# Substitutions in a minibinder against an archaeal ArsR family regulator

The target is an ArsR family transcriptional regulator from Archaea.

Target sequence: MEFPESALIRQEHIVRDLQFPSEVKHTRRSLVRWVALSLGLISPKESRQLLLDIMEALFWFHFCKEEPDIHALLAKIGEIRGEAGVNPKAVRYHLLQLKKAEIIECRKRKYRFCLPPMQEDADLAAALEYAYMKNAKNAFEKIRVALQSLARTY

Starting binder sequence: MSKELKEYIENIQSDLEDLEEQGGIIKGTDDDGYELSFSDMKYVIIYRGQDIVNDNDLSEDDRKLAKEIVEYFKGDVSIESSKEFIEERS

In silico complex, binder last:
Amino acid sequence: MEFPESALIRQEHIVRDLQFPSEVKHTRRSLVRWVALSLGLISPKESRQLLLDIMEALFWFHFCKEEPDIHALLAKIGEIRGEAGVNPKAVRYHLLQLKKAEIIECRKRKYRFCLPPMQEDADLAAALEYAYMKNAKNAFEKIRVALQSLARTY
Amino acid sequence: MSKELKEYIENIQSDLEDLEEQGGIIKGTDDDGYELSFSDMKYVIIYRGQDIVNDNDLSEDDRKLAKEIVEYFKGDVSIESSKEFIEERS
Repeated sequence: MEFPESALIRQEHIVRDLQFPSEVKHTRRSLVRWVALSLGLISPKESRQLLLDIMEALFWFHFCKEEPDIHALLAKIGEIRGEAGVNPKAVRYHLLQLKKAEIIECRKRKYRFCLPPMQEDADLAAALEYAYMKNAKNAFEKIRVALQSLARTY
Repeated sequence: MSKELKEYIENIQSDLEDLEEQGGIIKGTDDDGYELSFSDMKYVIIYRGQDIVNDNDLSEDDRKLAKEIVEYFKGDVSIESSKEFIEERS
């Protein structure tokens, strides 16, 4: 049975506090996987490789200081995936999920990581932290009100 | 009609056909990691269409058509009515 309040969920962000041993730092792929897992973008038993390939491509463009359109992004993902190929519908779906999570944005058909307002020089870590902490802060503002109301019922 | 708008419309047509063929849910491979109900598809259409609506480099006619499509899918529509709606505009 689903609780009626479940329909009120607007957004969900998961943050995992992972240990960071030196072995993770050895490859780009392990770093991408570690970051994606920490940000709750994949589950610990994740079988989906496409989302990781998308994240790797987005990081590549970001660190190259480029903003890809969808065609450039699909091409880079295809390069990463090789013979596995690229399903454009699946890529667009995951980009939409990342956009809904406010991790990336699309402006004039170019994709980029969201930056905090008025901070064009903010690094990627600051941008991701801002997005996740903003969501948590918004939720706790409502939790505060709910707990105040709950106290009045006793 | 711009390449962006044509691709948008063609993707909607393809997704609607796939939804009907697959009984209301489009599913990629396990590796793709996606599953799209009609409700999810409407959400995708709205968000992708809004990017076209907000793109001032595209013609006013293209942006108006994208707006019309976005507003249609915000409504309580069916797969069948949606196929007719998009066919008329393809």

All structures and binding effects described here are computed, and none has been measured.

## Step 1: D32P

D32P, in a binder loop, ranks far worse than the starting design, which remains the baseline. Asp32 hydrogen-bonds to target Asn87, rests against Asn87 and Ala90, and reaches His94 through a backbone hydrogen bond. Proline has no carboxylate or backbone NH and restricts loop shape, any of which could matter, but the variant cannot be placed reliably on the target.

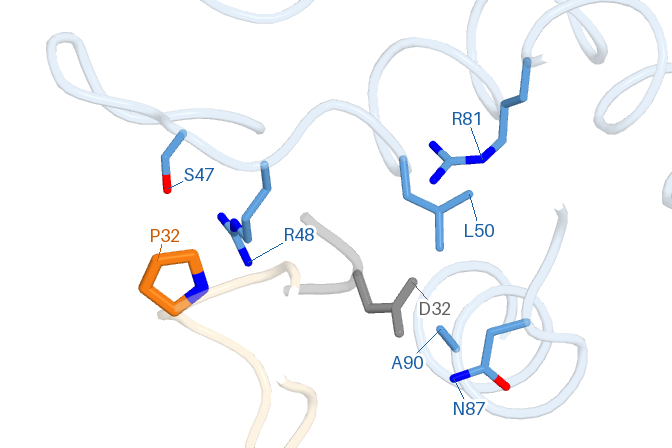
D32P laid onto the baseline pose, with the old side chain gray, the new one orange, and target residues including Asn87 and Ala90 blue. Each close-up shows one of several predicted models, with close polar atoms joined by dashes; some don't hold up in repeat predictions, and the text doesn't count them.

## Step 2: D31H

Next door in the loop, D31H is predicted to destabilize the complex and is dropped. Asp31 forms a salt bridge with target Arg81, touches Gln49, and hydrogen-bonds to the backbones of Gln49 and Leu50. The variant's pose is uncertain, but a mostly neutral histidine is probably a poor substitute for an acid beside arginine.

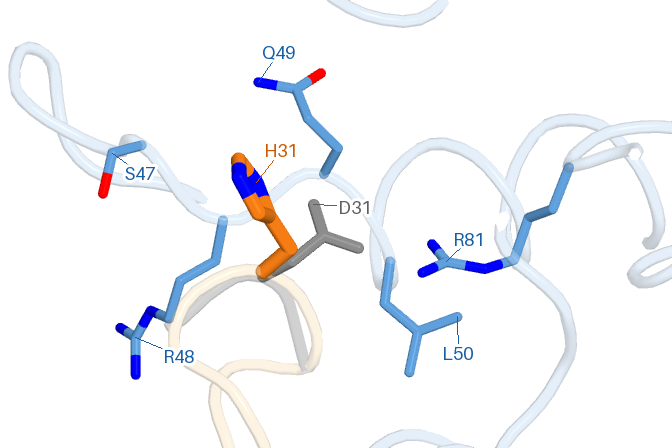
D31H with target Gln49, Leu50 and Arg81.

## Step 3: Y47S

The calculation favors Y47S, in binder helix 2, and it becomes the baseline. Tyr47 lies against target Leu96, whereas Ser47 hydrogen-bonds to target Lys99. Binder Leu58 also gains contact with target Arg109. A small polar group seems to suit this spot better than a large ring.

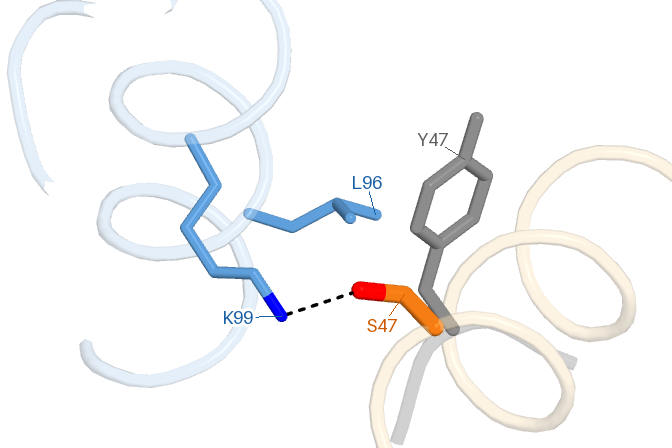
Y47S with target Leu96 and Lys99.

## Step 4: R48I

R48I, also in helix 2, ranks about the same and is not kept. Binder Arg48 sits against target Arg92, putting two positive charges together. Isoleucine removes that pairing but only grazes Arg92, which gains a contact with binder Asn11 and a salt bridge with binder Asp15. Better electrostatics may be offset by poorer packing at position 48.

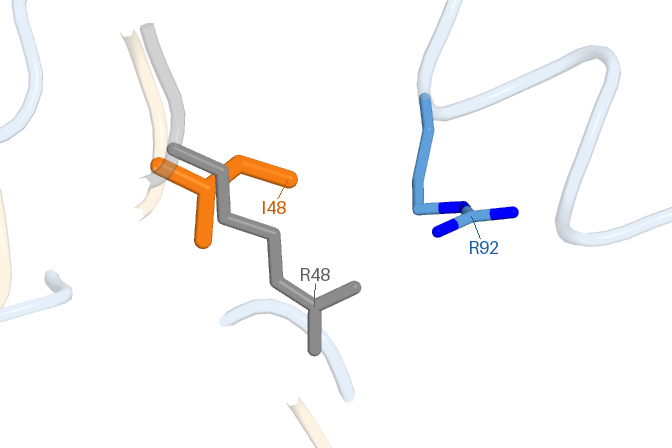
R48I with target Arg92.

## Step 5: E35A

The loop substitution E35A is predicted to be harmful, so Glu35 stays. Both glutamate and alanine merely brush target Tyr93, and the contacts do not explain the result. One possibility is that the negative charge helps at a distance, since this face of the target is rich in lysine and arginine.

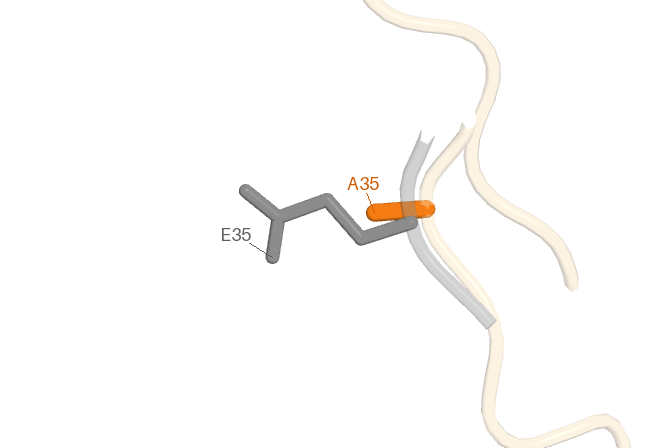
E35A, with no target residue close enough to be drawn.

## Step 6: D32P

Made on the baseline that carries Ser47, D32P ranks worse and is again dropped. Proline loses the aspartate's contacts with target Asn87, Ala90 and His94, and only skims target Ser47 and Arg48.

The binder shifts, so that its Ile26, Asp31 and Asp40 meet target Lys89, Arg48 and Tyr93, respectively. That apparently fails to repay the losses, which include backbone hydrogen bonds to target Leu50 and Arg48 and the contact of binder Tyr34 with Lys89.

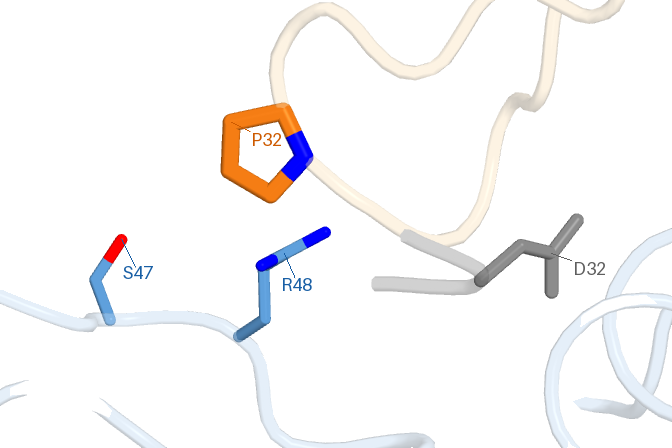
D32P, with the old binder laid onto the new pose beside target Ser47 and Arg48.

## Step 7: Y34L

Y34L, in the same loop, is predicted to stabilize the complex and joins the baseline. Tyr34 touches target Lys89, Ala90 and Tyr93. Leucine keeps the last two, a largely nonpolar patch that plausibly suits a compact hydrophobic side chain.

The pose also moves. Binder Ser14 gains a backbone hydrogen bond to Lys89, and binder Asp32 and Asp40 settle against target Leu50 and Tyr93, respectively. Meanwhile, the loop loses hydrogen bonds to target Gln49, Leu50 and Asn87. The benefit may therefore come from the overall refit as much as from leucine's own contacts.

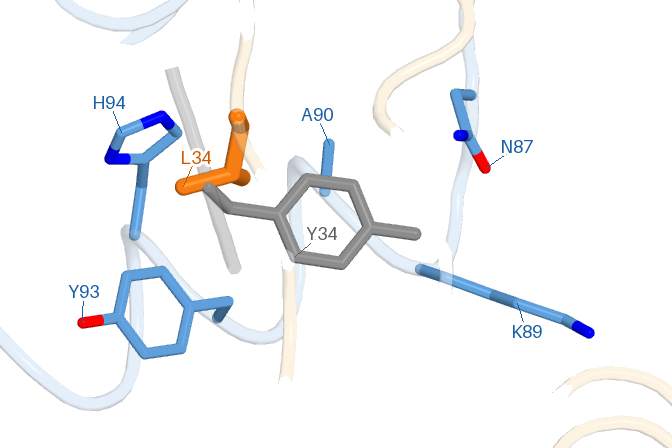
Y34L with target Asn87, Lys89, Ala90, Tyr93 and His94.

## Step 8: S14W

With S14W in helix 1, the design is expected to be a weaker binder, and the baseline holds. Ser14 hydrogen-bonds to target Lys89 through both side chain and backbone, while tryptophan finds no lasting partner. The binder loop gains hydrogen bonds to target Gln49, Leu50 and Asn87, but binder Asp40 and Val44 come away from target Tyr93. The hold on Lys89 and Tyr93 appears to be worth more.

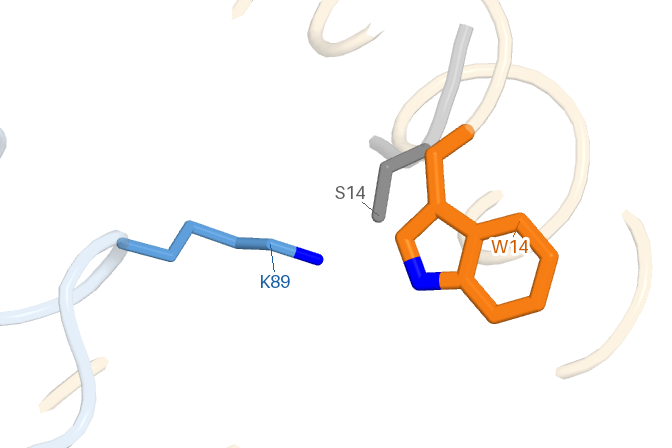
S14W with target Lys89.

## Step 9: D55A

D55A, in the loop after helix 2, is strongly disfavored by the calculation and is discarded. Asp55 lies against target Lys108 and forms a salt bridge with Arg109. Alanine offers this basic pair no charge, so an anchor is probably lost, although the variant has no dependable pose to inspect.

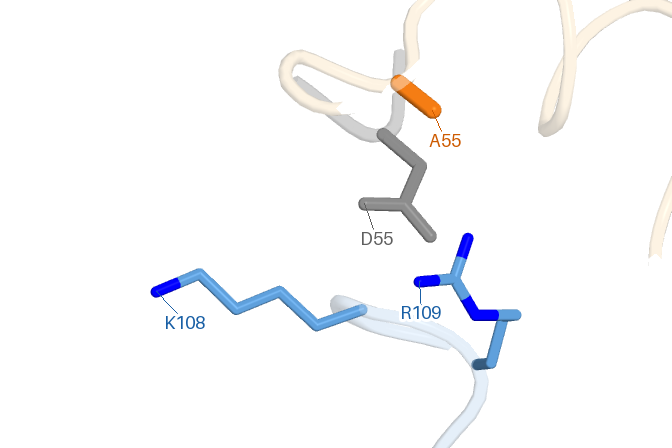
D55A with target Lys108 and Arg109.

## Step 10: E7D

E7D, in helix 1, ranks far worse, so Glu7 stays. The glutamate hydrogen-bonds to target His71 and forms a salt bridge with Arg92. Aspartate has the same charge but is one methylene shorter, and retains only a faint contact with His71. Reach seems to be what this position needs.

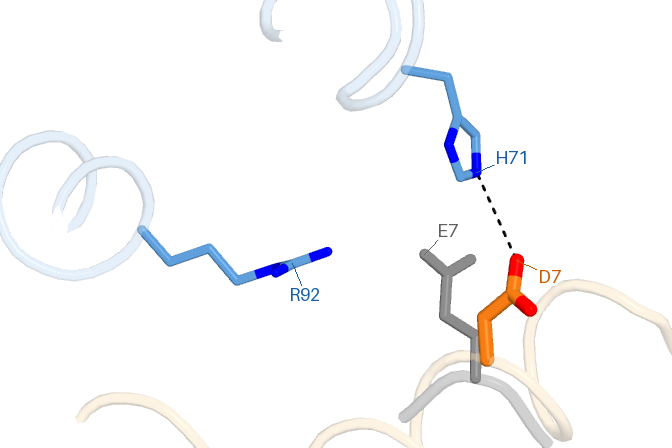
E7D with target His71 and Arg92.

## Step 11: Y43F

Y43F, in helix 2, is predicted to be harmless but brings no gain, leaving the baseline unchanged. Either ring makes only glancing contact with target Leu96, which suggests that the tyrosine hydroxyl contributes little.

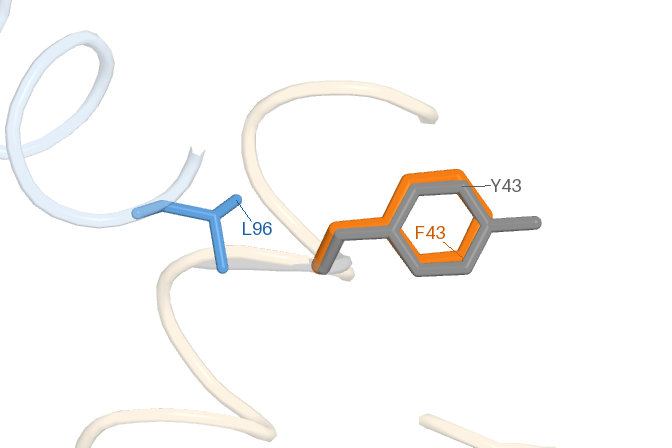
Y43F with target Leu96.

## Step 12: D40I

The calculation disfavors D40I, in helix 2, and it is not kept. Both side chains lean on target Tyr93, so extra hydrophobicity brings no new partner. Binder Leu36 gains contact with target Lys89, while binder Ser14 loses its backbone hydrogen bond to that lysine. This indirect loss may explain the cost.

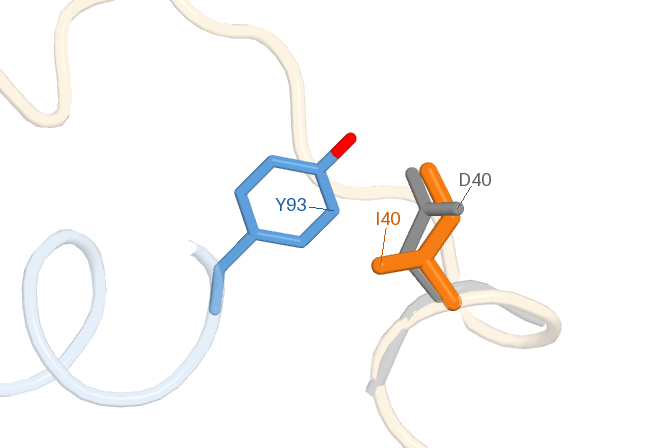
D40I with target Tyr93.

## Step 13: L58F

L58F, in the loop after helix 2, ranks level with the baseline and is left out. Leu58 by now hardly reaches target Arg109, whereas phenylalanine rests against it. Binder Asp55 and Asp57 gain salt bridges to target Lys108 and Arg109, respectively, and binder Leu34 meets target His94. However, binder Glu4 and Asp51 lose their packing against target Arg109 and Cys106, so the changes may cancel.

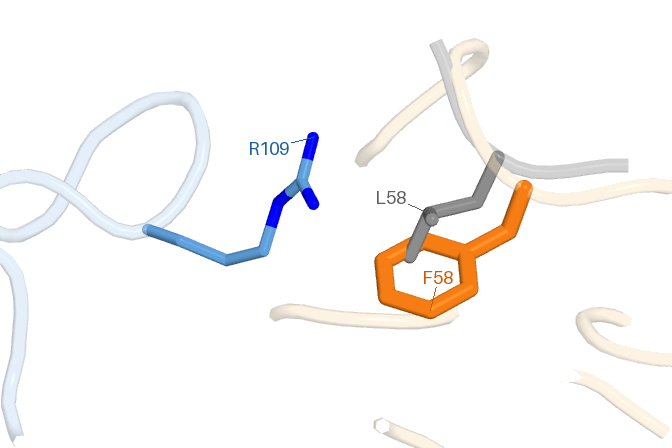
L58F with target Arg109.

## Step 14: R48E

R48E, in helix 2, is predicted to be helpful and is carried forward. Glu48 still lies against target Arg92, but a salt bridge replaces the meeting of like charges. Arg92 also gains a salt bridge with binder Asp15 and contact with binder Val44. Since isoleucine makes no difference on the earlier baseline of step 4, the likely lesson is that supplying an opposite charge does more than simply removing repulsion.

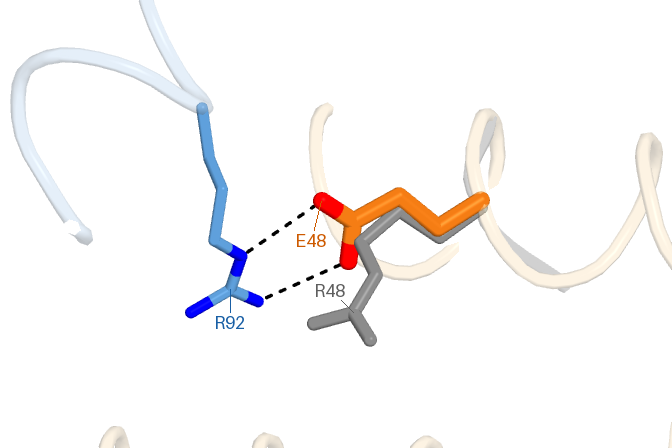
R48E with target Arg92.

## Step 15: D18S

D18S, in helix 1, leaves the ranking about where it is and is not adopted. Serine still touches target Lys89 but gives up the aspartate's salt bridge. Binder Ser14 and Asp15 also engage that lysine, which may make this bridge dispensable.

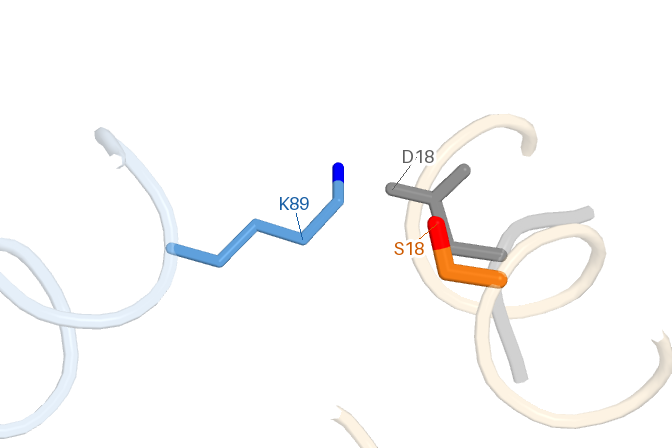
D18S with target Lys89.

## Step 16: S14D

The S14D variant is expected to bind about as well as the baseline, which keeps Ser14. A salt bridge to target Lys89 replaces the serine's hydrogen bonds, and binder Leu36 gains contact with the same lysine. Together with step 8, this suggests that the helix 1 position wants a small polar partner for Lys89, charged or not.

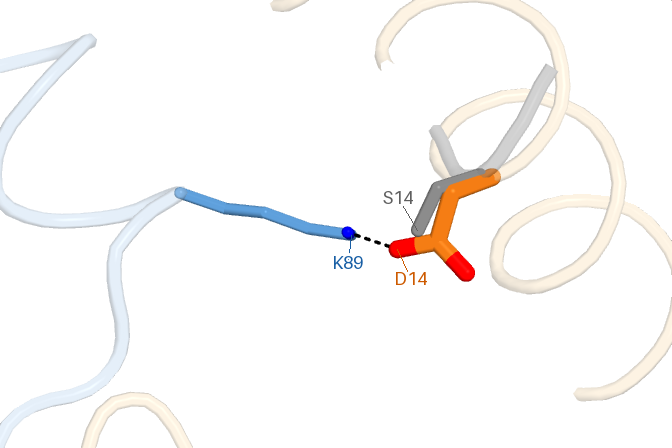
S14D with target Lys89.

## Step 17: E4D

Early in helix 1, E4D is predicted to be neutral and is not retained. The shorter acid stays against target Arg109 but loses the salt bridge. The same shortening is very costly at position 7, and may be tolerated here because binder Asp55 also pairs with Arg109.

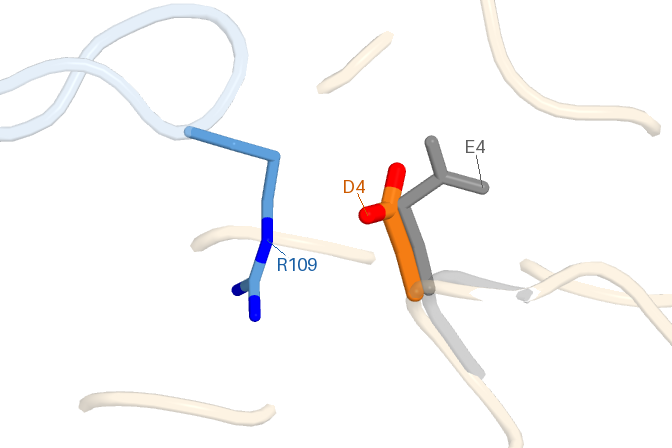
E4D with target Arg109.

## Step 18: Y43D

Y43D, in helix 2, is neither favored nor disfavored by the calculation, so the baseline stands. Aspartate trades a marginal contact with target Leu96 for a salt bridge with Lys100. Binder Asp32 loses its hydrogen bond to target His94, possibly offsetting the new bridge.

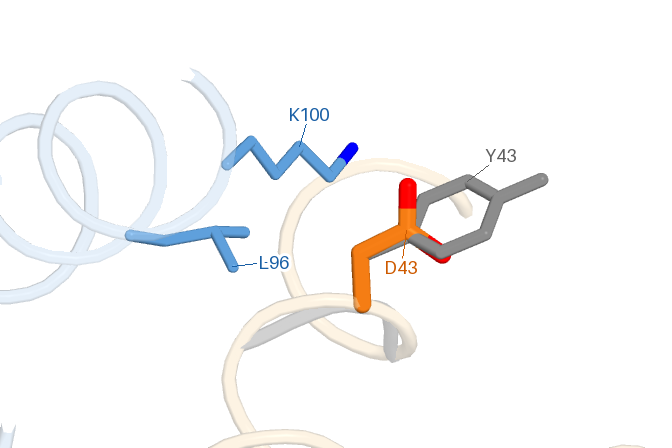
Y43D with target Leu96 and Lys100.

## What this target wants from a binder

The best design is Y34L+Y47S+R48E, which ranks far better than the start and has a confidently predicted interface.

Final binder sequence: MSKELKEYIENIQSDLEDLEEQGGIIKGTDDDGLELSFSDMKYVIISEGQDIVNDNDLSEDDRKLAKEIVEYFKGDVSIESSKEFIEERS

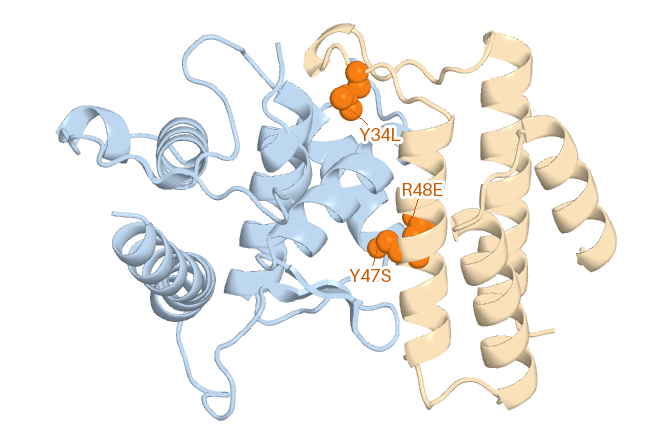
The final complex, with the target pale blue, the binder pale orange, and the Y34L+Y47S+R48E side chains as orange spheres.

The predictions favor acidic binder side chains placed to meet a basic target surface. The clearest cases are Asp55 at target Lys108 and Arg109, Glu48 at target Arg92, and Asp31 at target Arg81. They also favor the full length of binder Glu7, which reaches target His71, and an aspartate at binder position 32, beside target Leu50 and His94.

Among uncharged positions, the calculation prefers a compact hydrophobic Leu34 against target Ala90 and Tyr93, and a small polar Ser47 at target Lys99. Binder position 14 can meet target Lys89 with either serine or aspartate. Binder positions 4, 18, 43 and 58 tolerate the substitutions tried, so gaining or losing a salt bridge does not always change predicted binding.

On the binder, the predictions argue against proline at 32, histidine at 31, tryptophan at 14, a shortened acid at 7, and arginine at 48. They also favor keeping the acids at 55, 40 and 35, although direct contacts do not account for the last.